# Binding a helical face of a phage tail assembly protein

An isoleucine on a helix marked the centre of this site on a phage tail assembly protein from Comamonadaceae. Valines and alanines surrounded it, with a pair of methionines to one side and acidic residues along the rim.

Target sequence: MSTAKQSNENAAPTQAPTPIPVPAAIAVAAARKFVTLTLETPIQRGEQTITSIQLMKPRTGDLRGLSLGEVSMMKTDAVAELLLRITVPSLLKHEVAEMDVADLINCAVEITGFFASKADMASPTA

Starting binder, a 64-residue minibinder: NRFLRALRRYFRAQGARDRRMVRLAERLLRRVIRYERREGRRITPEYLRIIIMIIFNFVQDILN

The binder's second and third helices met the site, with L28, V32, I55 and F58 gathered around that isoleucine, the target's I105. Each variant was made from the best design so far, called the incumbent, and compared with it. All structures and effects on binding came from computation, and none was measured.

## T44L and F58Q

Together, T44L and F58Q were predicted to weaken binding, and no reliable complex emerged. The binder's loop residue T44 had made no lasting contact, whereas F58 had rested against the target's T76, L104, I105 and A108. A polar amide on that largely nonpolar patch was the likelier cause, although neither mutation was tested alone.

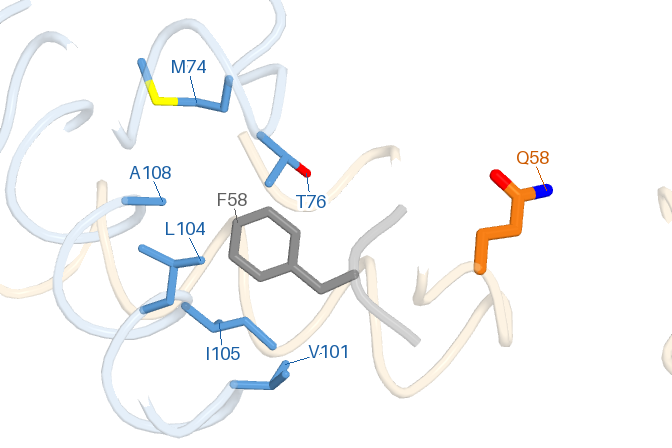
F58Q near target M74, T76, V101, L104, I105 and A108, with the variant laid onto the earlier pose, the old side chain gray, the new one orange and target residues blue. Throughout, dashed lines are the polar contacts of just the one model drawn; some don't hold up in repeat predictions, and the text doesn't count them.

## L28M, R41E, Y47F and I51L

Combining L28M, R41E, Y47F and I51L also weakened predicted binding, leaving the pose uncertain. Binder L28 had covered the target's V101, A102 and I105, while Y47 and, marginally, I51 met V109. R41E turned the salt-bridge partner of target E110 into a like charge, one plausible liability among several simultaneous changes.

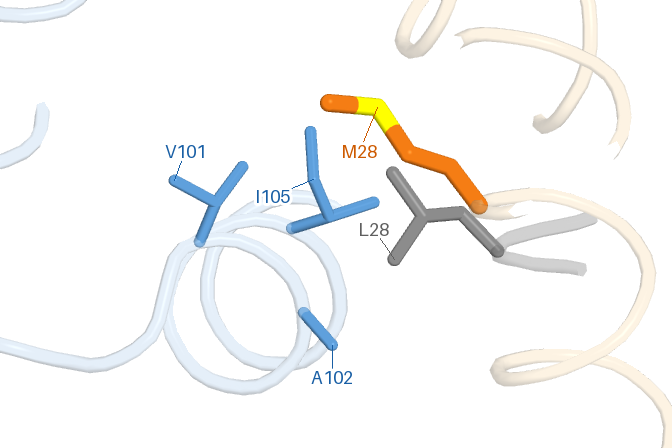
L28M beside target V101, A102 and I105.

## V32F and F58L

The pair V32F and F58L was predicted to weaken binding. Both binder positions had touched the target's I105, and the variant could not be placed with confidence. Enlarging one side chain while shrinking the other may have spoiled the fit, even though both remained hydrophobic.

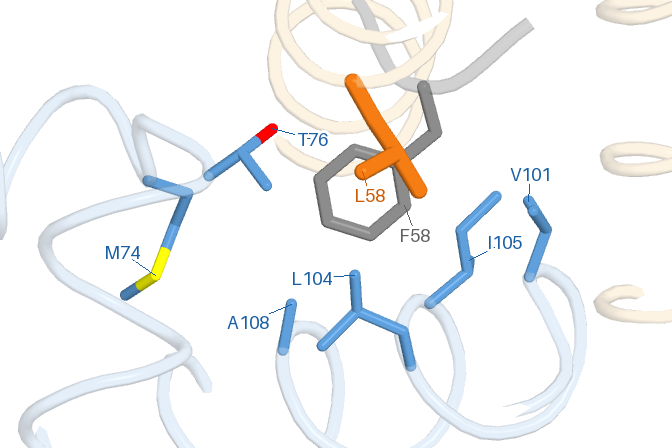
F58L among target M74, T76, V101, L104, I105 and A108.

## R41M

R41M left predicted binding about the same and was not kept. The binder's loop lost its salt bridge to target E110, and methionine found no regular partner. The pose shifted, however, and binder D61 paired with target K75, perhaps offsetting the loss.

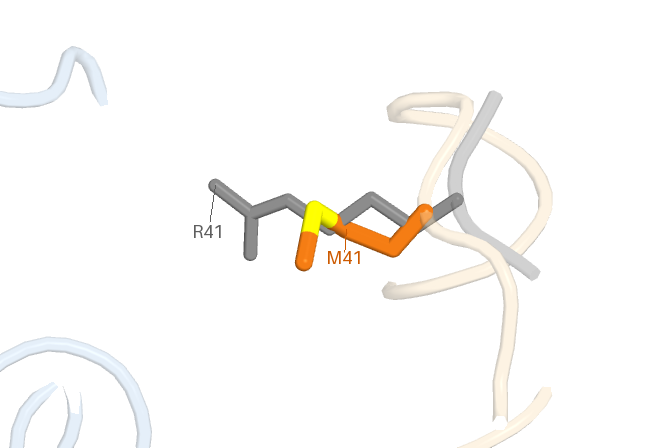
R41M, with the old binder laid onto the new pose and no target residue near enough to draw.

## I54M and I62V

With I54M and I62V, binding was predicted to weaken. On the binder's third helix, I54 had fitted against the target's M74, A108 and V109, and I62 against V101. The new complex was too uncertain to show whether the longer methionine or the shorter valine was responsible.

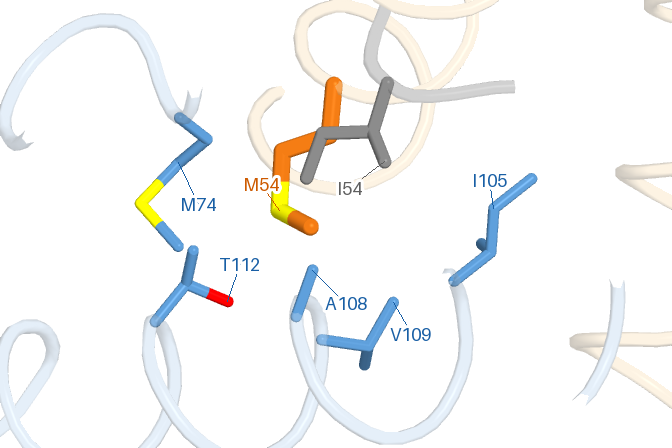
I54M near target M74, I105, A108, V109 and T112.

## I50R and I54V

I50R with I54V was predicted to strengthen binding, and this variant became the incumbent. Binder I50 had only grazed the target's T112, but arginine formed a hydrogen bond with it. The smaller V54 retained M74, A108 and V109 as partners.

The pose shifted, bringing binder N57 against target M73. It also separated binder L28 from A102 and F58 from A108, and broke the salt bridge from R34 to target E40. The new hydrogen bond may have helped outweigh these losses, though the two mutations shared the result.

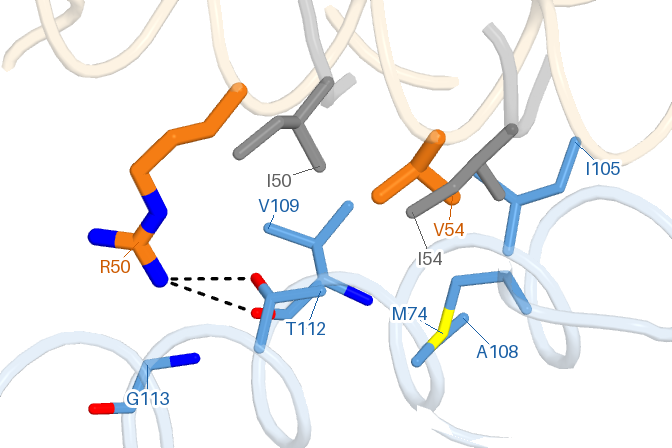
I54V and I50R facing target M74, I105, A108, V109, T112 and G113.

## R50M

Predicted binding weakened with R50M. Methionine still lay against the target's T112 but could not reproduce arginine's hydrogen bond, and binder N57 lost touch with M73. Reaching the threonine was apparently not enough without a suitable polar tip.

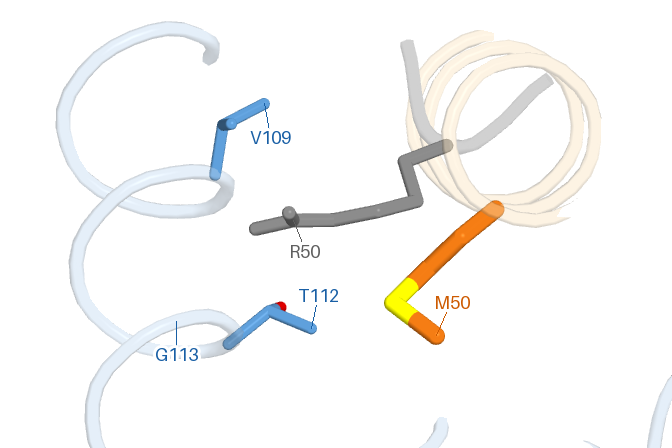
R50M beside target V109, T112 and G113.

## R50S

R50S was likewise predicted to weaken binding, with no dependable pose. Serine can donate a hydrogen bond, but its hydroxyl lies close to the backbone and probably could not span the distance to target T112.

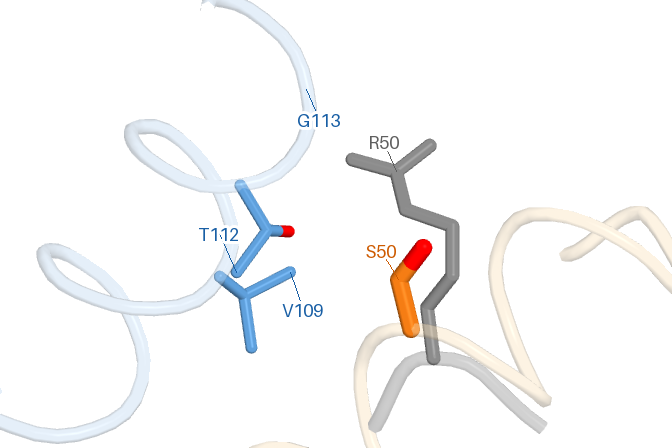
R50S near target V109, T112 and G113.

## R50K

The mutation R50K weakened binding in the prediction. Lysine preserved the positive charge and much of the length, yet merely brushed the target's T112 and G113, without the hydrogen bond. This suggested that arginine's flat guanidinium group, with its several donors, mattered more than charge alone.

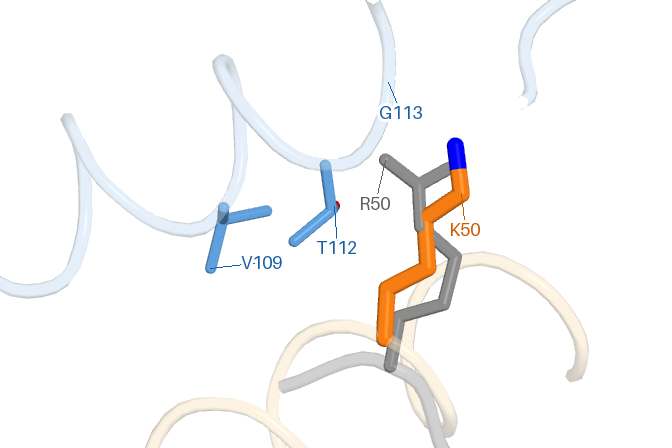
R50K alongside target V109, T112 and G113.

## R31S and N57D

R31S and N57D together were predicted to weaken binding greatly, and the binder could not be reliably positioned. Its R31 had formed salt bridges with the target's E40 and D100 while touching A102, and N57 had lain against M73. The variant removed a positive charge from an acidic patch and put a negative one beside a methionine, and either could have been costly.

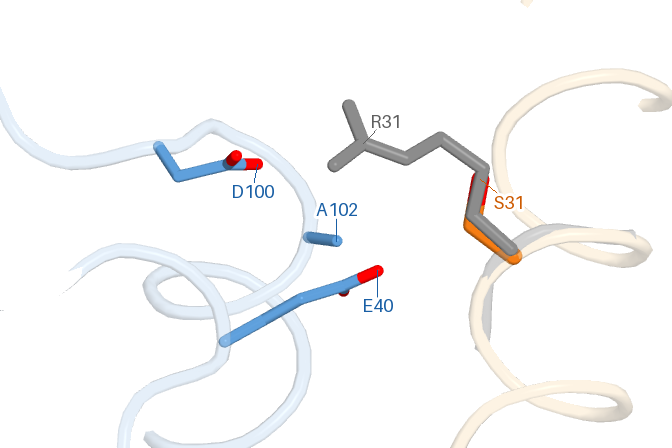
R31S near target E40, D100 and A102, with the variant laid onto the earlier pose.

## L28M

On its own, L28M was predicted to weaken binding. The binder's leucine had nestled against target V101 and I105, whereas the methionine variant gave no trustworthy arrangement. A branched side chain presumably matched this surface better than a flexible, linear one.

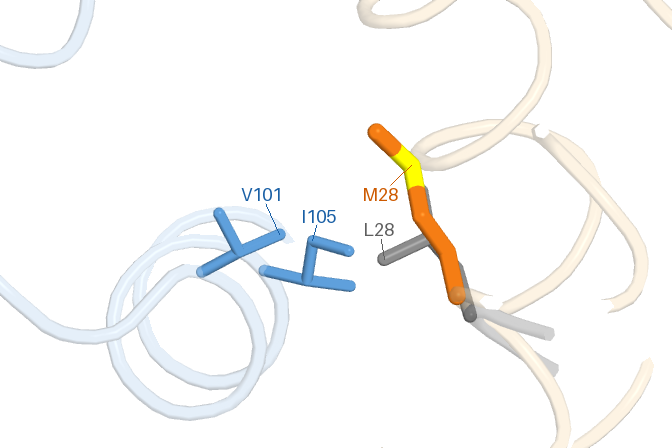
L28M next to target V101 and I105.

## R50Y

R50Y caused a large drop in predicted binding and left the pose unresolved. Tyrosine carries a hydrogen-bond donor, but on a rigid, bulky ring that may not have fitted where the binder's arginine had reached toward target T112.

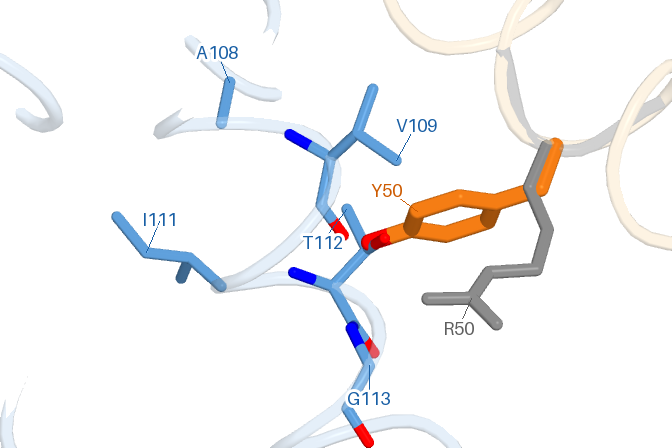
R50Y near target A108, V109, I111, T112 and G113, with the variant laid onto the earlier pose.

## L28M and N57I

Pairing L28M with N57I was predicted to weaken binding. Contacts from binder L28 to target V101 and I105, and from N57 to M73, gave way to an uncertain complex. Since L28M was already unfavourable alone, this revealed little about isoleucine at position 57, except that it offered no rescue.

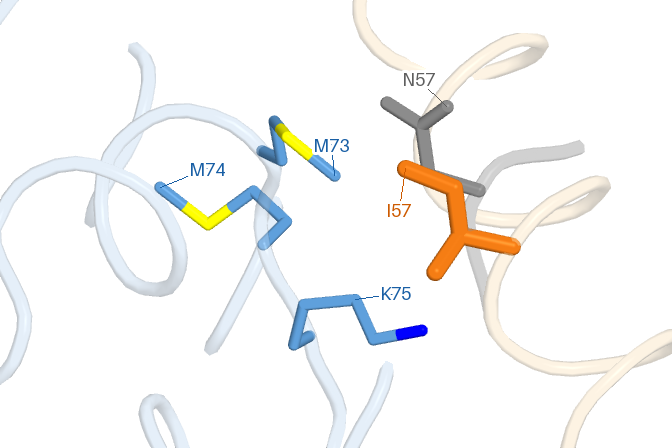
N57I beside target M73, M74 and K75.

## E36Q

E36Q was predicted to strengthen binding greatly and gave the next incumbent. On the binder's second helix, glutamate had made only glancing contact with the target's N106, but glutamine hydrogen-bonded to it. Binder Y35 lost its contact with target L37.

An amide can both donate and accept hydrogen bonds, which suits an asparagine partner. The mutation also removed a negative charge that had sat close to target E110 in the starting design, so relief of repulsion may have contributed.

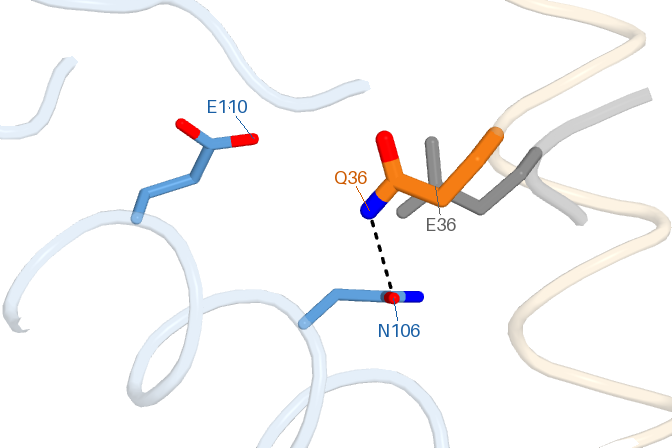
E36Q with target N106 and E110.

## I43M

I43M made no appreciable difference to predicted binding, and the incumbent stood. Neither side chain at this binder loop position engaged the target consistently, which probably explained the tolerance.

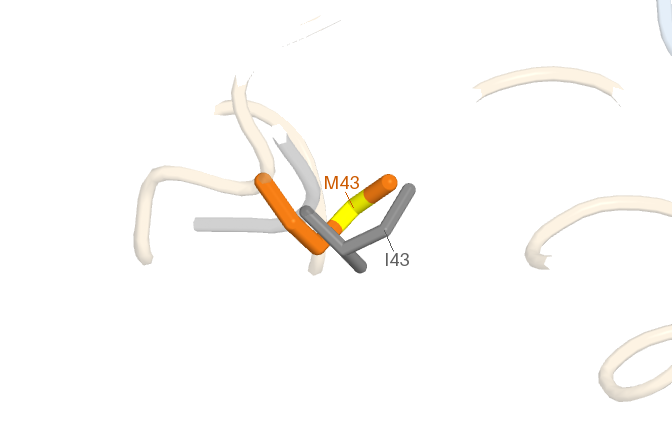
I43M, with no target residue close enough to draw.

## V22I, E39N, M53F and F58I

The combination of V22I, E39N, M53F and F58I was predicted to strengthen binding, and all four were carried forward. Binder M53 had scarcely reached the target's T112, whereas F53 settled against M73, an aromatic–methionine pairing common in proteins. I58 kept the phenylalanine's contacts with L104 and I105 but gave up V101, which binder I62 now met. Binder V54 lost contact with target M74.

Position 22 had no stable partner before or after, and E39N gave up a faint contact with target T38. Repacking along the third helix was therefore the most visible explanation, but no single mutation could be credited.

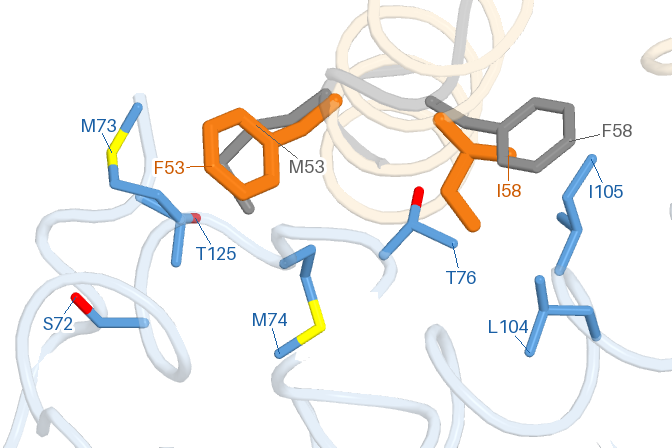
F58I and M53F among target S72, M73, M74, T76, L104, I105 and T125.

## R31T and N57E

Weaker binding was predicted for R31T with N57E. Threonine lost the binder's salt bridges to target E40 and D100 and only skimmed A102. E57 maintained the contact with M73, and binder V54 regained M74. The missing salt bridges were the likelier cause, although both variants that replaced R31 also made position 57 acidic, so the effects could not be separated.

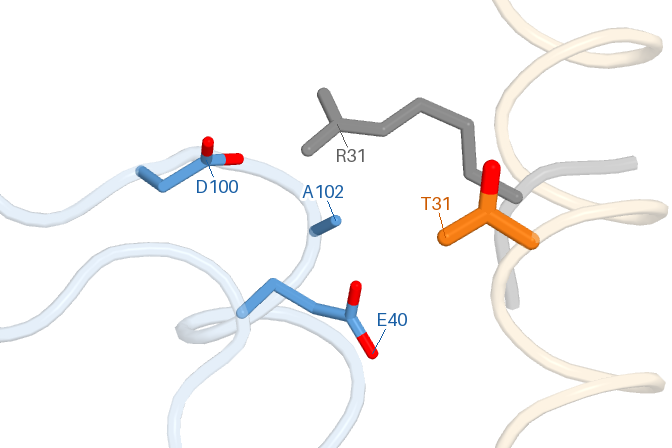
R31T near target E40, D100 and A102.

## The final design

The best design overall carried V22I, E36Q, E39N, I50R, M53F, I54V and F58I. It was predicted to bind far more strongly than the starting binder, with a confidently modelled interface.

Final sequence: NRFLRALRRYFRAQGARDRRMIRLAERLLRRVIRYQRRNGRRITPEYLRRIIFVIFNIVQDILN

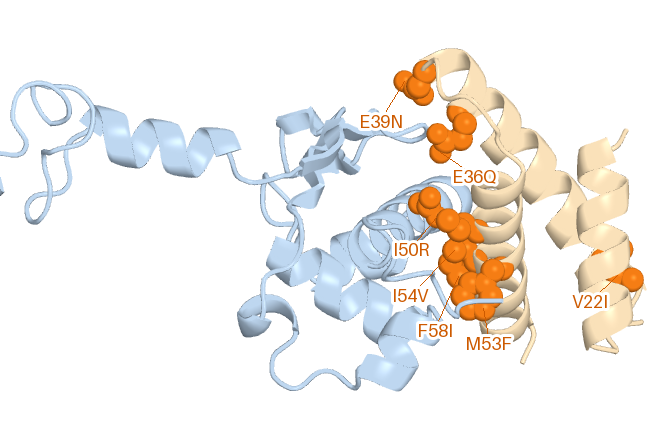
The final complex, with the target pale blue, the binder pale orange and side chains that differ from the start as orange spheres.

## What the target asked of a binder

At the centre, the predictions favoured branched aliphatic side chains. Binder L28, V32, V54, I55 and I58 enclosed the target's I105, with I51 against V109 and I62 against V101. To the side, F53 and N57 met target M73.

At the rim, they favoured well-placed polar groups. The clearest cases were glutamine at binder position 36, bonded to N106, and arginine at 50, bonded to T112 and the backbone of V109. Binder R31 paired with E40 and D100, and R38 with E40, while hydrogen bonds joined Y35 to the backbone of T38, Y47 to E110 and D61 to T76. The salt bridge from R41 to E110 appeared replaceable, at least in the starting design.

The predictions argued against glutamate at binder position 36, methionine at 28, and methionine, serine, lysine or especially tyrosine at 50. More tentatively, because the mutations came in combinations, they discouraged a polar residue at 58 and the loss of R31 alongside an acid at 57.